Researcher: The target is a UBC core domain-containing protein from a Heimdallarchaeota archaeon.

Target sequence: MSLRGNLVDRELEKLKKIFPDLQRKDFLQLKNKNKCVQLSFITTGKYACGHFDILIEFPYNYPVGSPKVWVQKPKILKNTPHVYGWDEDGHASICYLRPKKDWRLNFSSYETALLVEIWLRTYCRWTKTNVWDWPEAGVIDHIF

Starting minibinder: QKLDIDNYLLEVSKLDNSLESLEKLRDFLKEMKKEGVVDSKDAQYDINSLEEWIKEKKEEEKQ

The predicted pose of the binder on its target:
């Protein structure tokens, strides 16, 4: 019996709270067999720096394992804080939380998307001011 | 209080990251694997991940 047979339906329901036009067809399967979803973020405010193409990857042990988040476009600057690395296509794997400290079993891609939005806002500010204003401790407590 | 294997993702979404929640899920998956009601490889991956998380939480509590 599959442990995660209803993953797409569950995550779609939760993500529609932020992305009301999101559809089941926006969920894909990667070569490693993990499910993923592509999302478009638009930064706003004083330091807004554009449109971001984001991919949320659900690990094989999801939701025990927290999602991996890739910035597909634009290419994230090489010296950006809170980046794990880049794949062969130049997509950046970002550190939007501390997996075993911040993640909770009752979190979903909804909470992931909220944290990504904060990361992107922080990135945009950093590119314009050289200030990385990320609350290292307690980010989960501030948001949730 | 028994987790519903037919709706695993829903039942897991009711748990947080406390030691109690992690141990509850790990023990549930071990029982379901023992009874043969879930794919053994899938269950074992989650069990292994939970054991590592439980270990790390216990180490943090010692500090």
């Amino acid at each position: 019996m599959s442990l995660r047979g209803n993953l797409v339906d569950r995550e779609l329901e939760k993500l529609k709270k932020i992305f009301p036009d999101l559809q089941r067809k926006d969920f894909l399967q990667l070569k490693n067999k993990n499910k993923c979803v592509q999302l478009s973020f638009i930064t706003t405010g004083k330091y807004a720096c554009g449109h971001f193409d984001i991919l949320i990857e659900f690990p094989y042990n999801y939701p025990v394992g927290s999602p991996k988040v890739w910035v597909q476009k634009p290419k994230i600057l090489k010296n950006t804080p809170h980046v794990y690395g880049w794949d062969e296509d130049g997509h950046a794997s970002i550190c939007y939380l501390r997996p075993k400290k911040d993640w909770r079993l009752n979190f979903s891609s909804y909470e992931t998307a909220l944290l990504v939005e904060i990361w992107l806002r922080t990135y945009c500010r950093w590119t314009k001011t050289n200030v990385w204003d990320w609350p290292e401790a307690g980010v989960i407590d501030h948001i949730f | 209080q028994k987790l519903d294997i037919d709706n695993y993702l829903l039942e897991v979404s009711k748990l947080d990251n406390s030691l109690e929640s992690l141990e509850k899920l790990r023990d549930f998956l071990k029982e379901m694997k023992k009874e043969g009601v879930v794919d053994s490889k899938d269950a074992q991956y989650d069990i292994n991940s939970l054991e590592e998380w439980i270990k790390e939480k216990k180490e943090e509590e010692k500090q």

Modeller: All structures and outcomes here are computed predictions, with no experimental test behind them.

Researcher: The first mutant combines L15F and D42E. Loop residue Leu15 packs on the target's Leu105 and pairs backbones with its Asn106; Asp42, in helix 3, hydrogen-bonds to its Tyr60. Is predicted binding worse than at the start?

Modeller: No, it is better, and this becomes the baseline. Phe15 keeps those contacts and adds a hydrogen bond to the target's Asn106. The longer Glu42 reaches the target's Ser2 and Leu3 and forms a salt bridge with its Arg4, while binder Asp39 gains a backbone bond to target Met1. Either edit could be responsible.

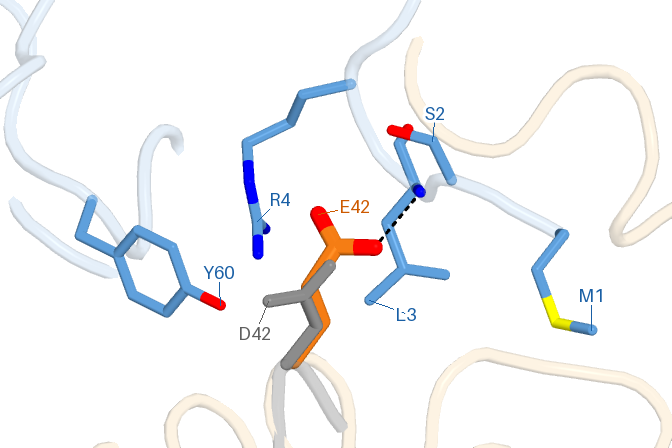
D42E near target Met1 to Arg4 and Tyr60, with the old side chain gray, the new one orange and target residues blue. Dashes in these pictures mark polar contacts in a single prediction; the description keeps to bonds found in a majority of the models.

Researcher: Asp46, in helix 3, forms a salt bridge with the target's Arg4 and rests on its Asn61 and Val64. Does D46S hurt predicted binding?

Modeller: Yes, it does. Ser46 loses the bridge and only grazes the other two, and the binder's loop loses backbone bonds to target Leu105 and Asn106. Serine may be too small to fill this spot.

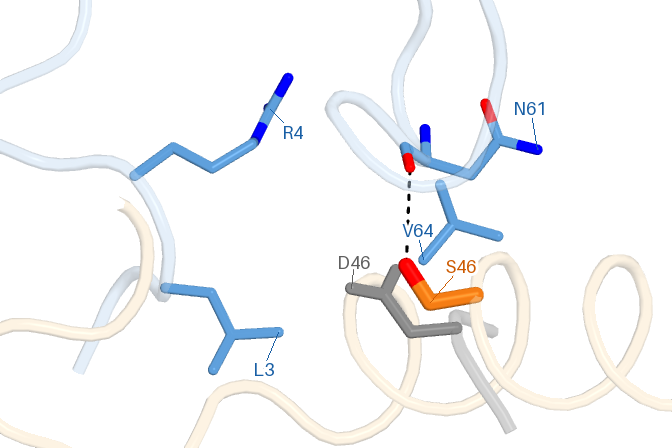
D46S beside target Arg4, Asn61 and Val64.

Researcher: Phe15 lies on the target's Leu105 and bonds to its Asn106. Would F15Y count as affinity-maturing in the models?

Modeller: Yes, predicted affinity rises, and Tyr15 joins the baseline. The contacts are unchanged, so they don't explain what the hydroxyl adds.

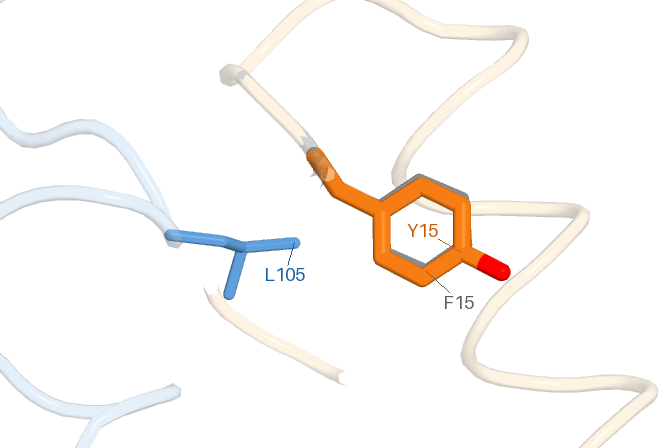
F15Y beside target Leu105.

Researcher: Now L9I with D46S. Leu9, in helix 1, touches the target's Arg4, Asn6, Leu7, Arg10 and Pro63, and Asp46 pairs with that same Arg4. Is this mutant predicted to bind worse than the baseline?

Modeller: Yes, far worse. Ile9 gives up the target's Asn6 and Pro63 while picking up its Tyr62, and Ser46 again makes little contact. The two losses probably compound.

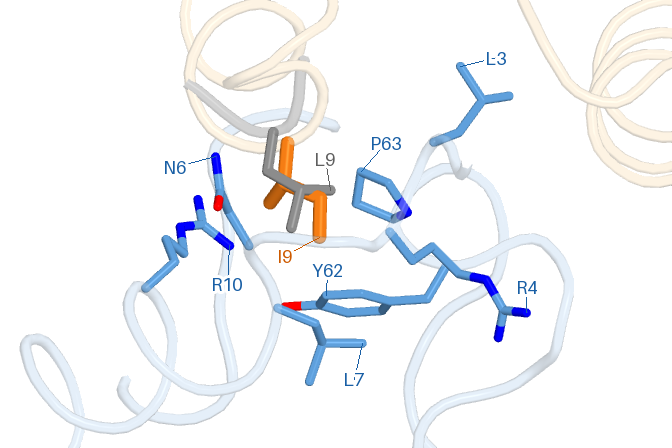
L9I among target Arg4, Asn6, Leu7, Arg10, Tyr62 and Pro63.

Researcher: Leu25, in helix 2, packs on the target's Leu105, and Ser49, in helix 3, hydrogen-bonds to its Asn61. Do L25M and S49V together hurt modelled binding?

Modeller: Yes, severely, and no reliable bound arrangement emerges. Valine cannot make serine's hydrogen bond, and flexible methionine may fit less snugly, but their effects can't be separated.

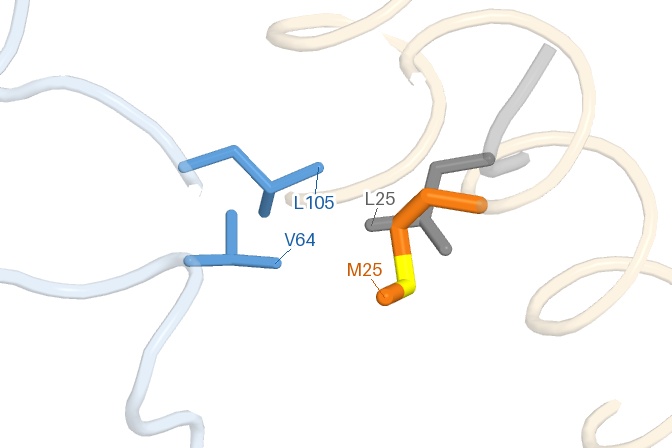
L25M near target Val64 and Leu105.

Researcher: Would L9I alone, in the patch between the target's Asn6, Leu7 and Pro63, be expected to mature affinity?

Modeller: No, predicted affinity erodes. Ile9 keeps the target's Arg4, Leu7 and Arg10 but loses its Asn6 and Pro63. Branching next to the backbone probably stops it spanning the patch as leucine does.

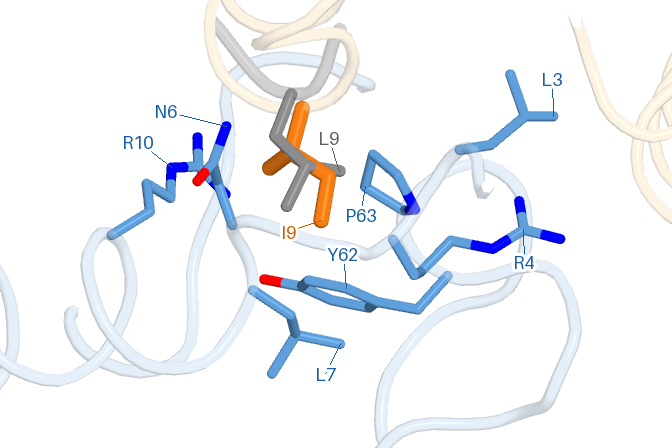
L9I with target Asn6, Leu7, Arg10 and Pro63.

Researcher: Lys41, in helix 3, only brushes the target's Tyr60. Is the K41D mutant a worse binder in the models?

Modeller: No, it is equivalent, and the baseline stands. Asp41 is just as peripheral, which may be why reversing the charge matters little.

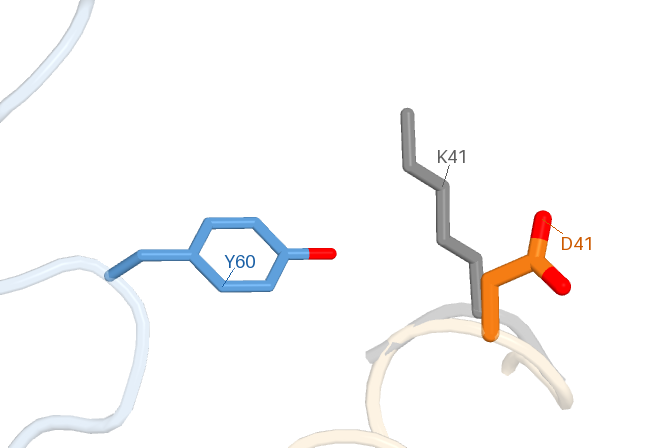
K41D near target Tyr60.

Researcher: Loop residue Val37 makes glancing contact with the target's Met1. Does V37K hurt predicted binding?

Modeller: Yes, it hurts. Lys37 is equally marginal, but nearby Asp39 loses its backbone bond to the target's Met1. Valine may help shape the loop for that pairing.

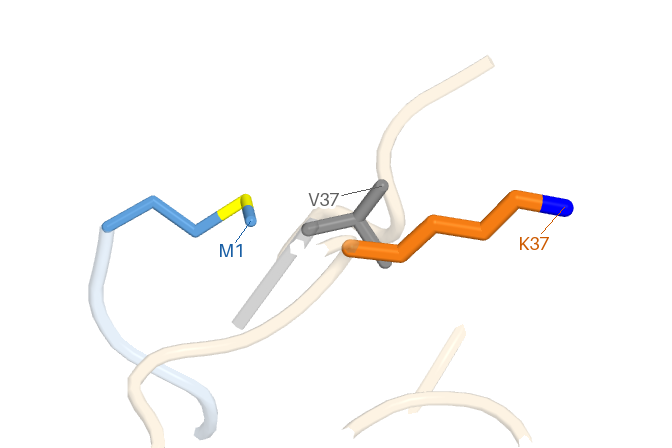
V37K near target Met1.

Researcher: Back to Asp46 and its contacts with the target's Arg4, Asn61 and Val64. Would D46T be predicted to mature affinity?

Modeller: No, predicted affinity stays flat, so Asp46 remains. Thr46 has no salt bridge but still packs on the target's Asn61 and Val64. Its extra methyl group seems to supply the bulk that serine lacks.

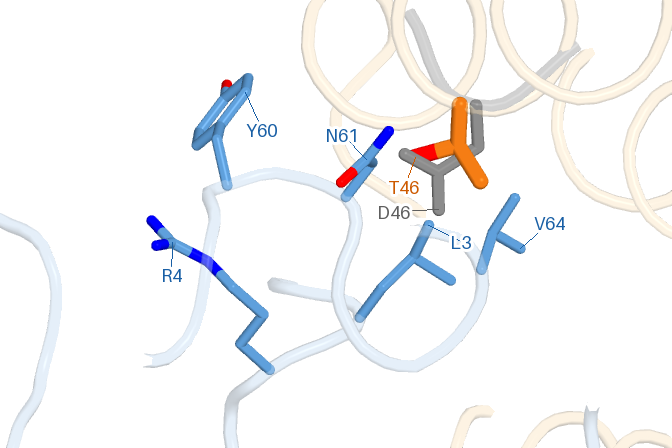
D46T beside target Arg4, Asn61 and Val64.

Researcher: D46N puts a neutral amide at that same spot beside the target's Arg4. Is it predicted to bind worse than the baseline?

Modeller: No, about the same, and it isn't kept. Asn46 packs only on the target's Asn61. Together, the three substitutions suggest that filling this space matters more than charge.

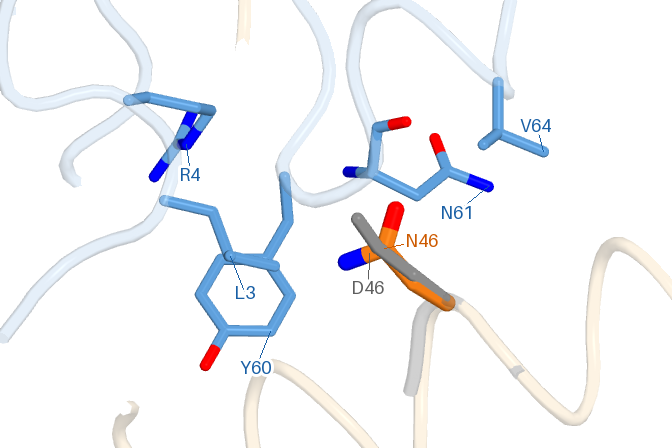
D46N beside target Arg4, Asn61 and Val64.

Researcher: Next come N17Q and W53Y. Loop residue Asn17 bonds to the backbone of the target's Lys101 and Trp103 and touches its Arg104. Trp53, in helix 3, packs on the target's Val64, Lys100 and Trp103 and bonds to the Lys100 backbone. Does the pair hurt modelled binding?

Modeller: Yes, greatly, leaving no dependable model of the complex. Tyrosine may not reproduce the indole's broad face and hydrogen bond, and glutamine may overreach, but neither edit is isolated.

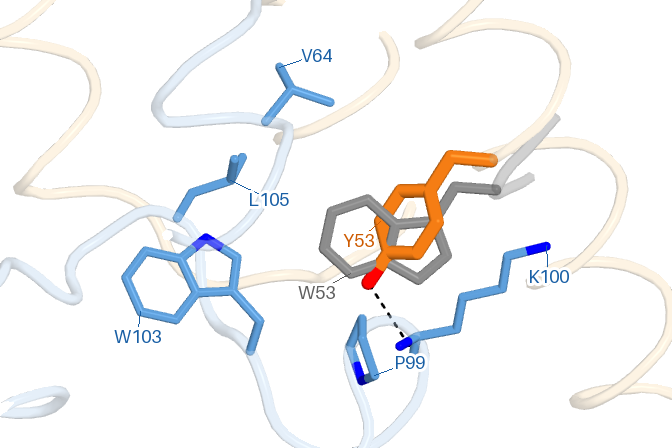
W53Y among target Val64, Lys100, Trp103 and Leu105.

Researcher: Leu25 sits against the target's Leu105. Would L25E be affinity-maturing in the predictions?

Modeller: No, predicted affinity erodes sharply, and the binder has no convincing placement. Burying a charge against a leucine is probably costly, and may also disturb the binder's own core.

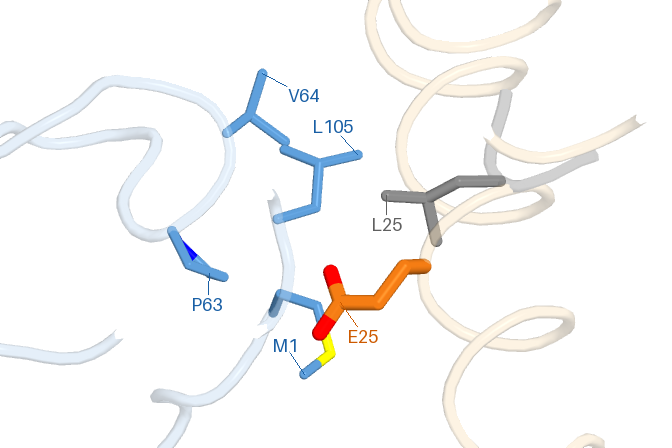
L25E near target Pro63, Val64 and Leu105.

Researcher: What about I5F with N17G? Ile5, in helix 1, skims the target's first three residues, and Asn17 bonds to the backbone of its Lys101 and Trp103. Is predicted binding worse?

Modeller: No, it is equivalent, so the baseline holds. Phe5 only grazes the target's Met1, and Gly17 loses those hydrogen bonds. They may be dispensable, unless one edit offsets the other.

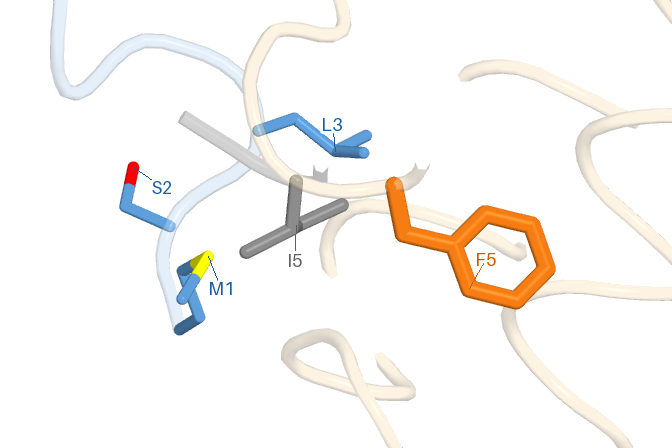
I5F near target Met1, Ser2 and Leu3.

Researcher: Leu9 spans the patch from the target's Asn6 to its Pro63, and loop residue Asp39 pairs backbones with its Met1. Do L9V and D39S hurt predicted binding?

Modeller: Yes, by a lot. Ser39 keeps the backbone bond, while Val9, like isoleucine, loses the target's Asn6 and Pro63. Binder Glu52 also loses a salt bridge to target Lys100. Poor fit at position 9 is plausible, though D39S may contribute.

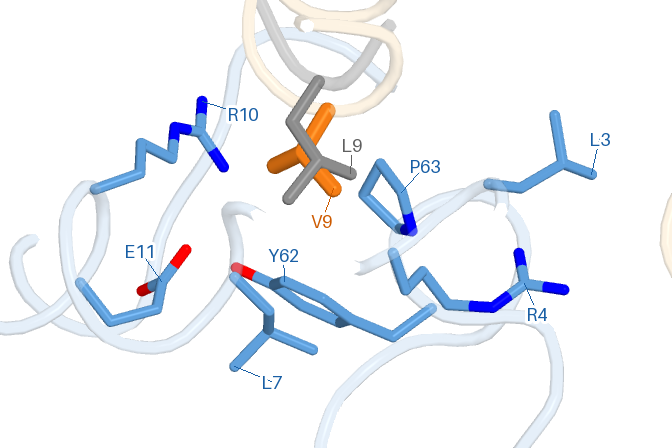
L9V among target Arg4, Leu7, Arg10 and Pro63.

Researcher: Val12, in helix 1, packs on the target's Pro63 and Leu105, and Val37 brushes its Met1. Would V12I with V37K be expected to mature affinity?

Modeller: No, predicted affinity falls steeply. Ile12 shifts to the target's Val64, Lys37 makes no lasting contact, and binder Tyr8, Leu9 and Tyr15 each lose a packing partner. V37K alone costs less, which suggests that the larger isoleucine displaces helix 1.

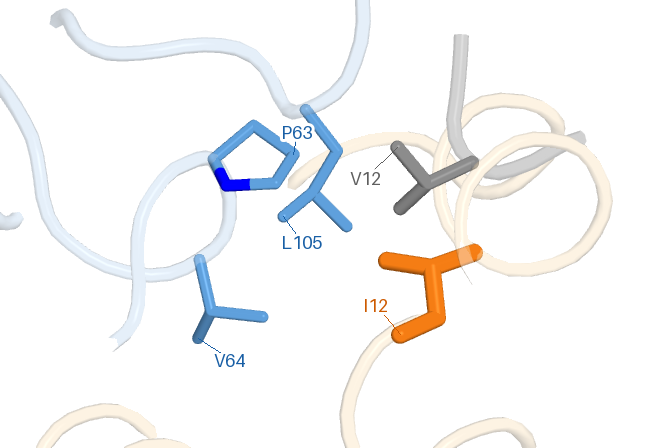
V12I beside target Pro63, Val64 and Leu105.

Researcher: Consider I5V with S49L. Ile5 skims the target's N-terminus, and Ser49 hydrogen-bonds to its Asn61. Is this mutant worse in the models?

Modeller: Yes, much worse. Val5 has no stable contact, Leu49 trades the hydrogen bond for packing on target Val64, and binder Leu29 leaves target Leu3. Both mutants with a hydrophobic residue at 49 fare badly, hinting that serine matters, though each has a second edit.

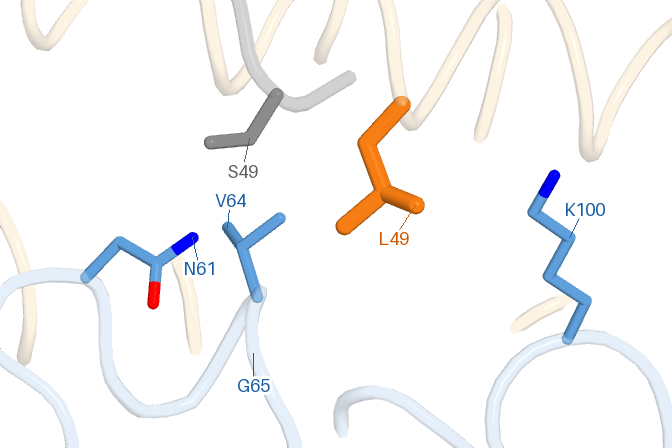
S49L beside target Asn61, Val64 and Lys100.

Researcher: Ile5 lies loosely against the target's Met1, Ser2 and Leu3. Does I5A hurt predicted binding?

Modeller: No, it helps, and Ala5 enters the baseline. It packs on the target's Met1. A small, helix-favoring residue may let that terminus settle closer.

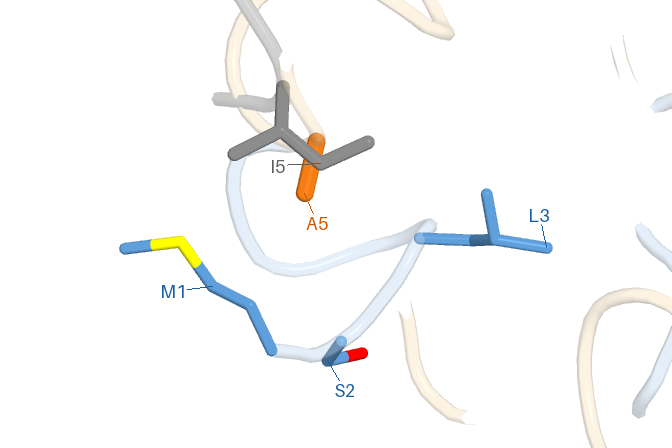
I5A near target Met1, Ser2 and Leu3.

Researcher: Take E42I with K57E. Glu42 hydrogen-bonds to the target's Ser2 and Leu3 backbone, forms a salt bridge with its Arg4 and touches its Tyr60. Lys57, in helix 3, grazes the target's Lys100. Would the pair be predicted to mature affinity?

Modeller: No, predicted affinity drops heavily. Ile42 keeps only packing on the target's Leu3, and binder Ala5 and Asp39 both lose target Met1. Glu57 stays peripheral, so the missing polar network is the likelier cause, though this is unproven.

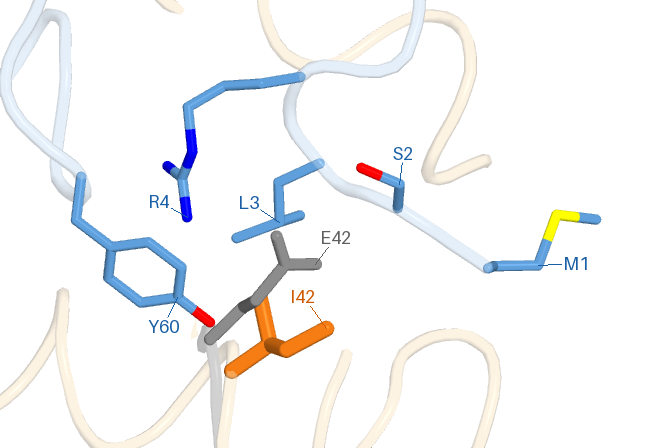
E42I near target Met1 to Arg4 and Tyr60.

Researcher: Which design comes out best, and what does this target want?

Modeller: The best carries I5A, L15Y and D42E. It has a confidently modelled interface and is predicted to bind far better than the start.

Final sequence: QKLDADNYLLEVSKYDNSLESLEKLRDFLKEMKKEGVVDSKEAQYDINSLEEWIKEKKEEEKQ

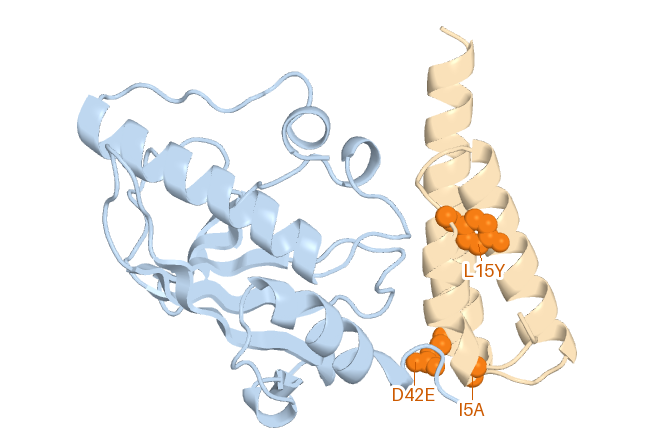
The final complex, with the target pale blue, the binder pale orange and side chains that differ from the start as orange spheres.

Modeller: The predictions favor a close hydrophobic fit around the target's Pro63 and Leu105, supplied by binder Leu9, Val12, Tyr15 and Leu25. At the target's N-terminus, they favor a small residue at binder position 5, valine at 37, and Glu42 reaching target Ser2, Leu3 and Arg4. Binder position 46 accepts Asp, Asn or Thr against target Asn61, and position 41 tolerates either charge. Binder Ser49 and Trp53 look worth keeping, though both change only in paired edits.

The models disfavor beta-branched residues at binder position 9, glutamate at 25, lysine at 37 and serine at 46. Less certainly, they also disfavor extra bulk at 12 and hydrophobic side chains at 42 or 49.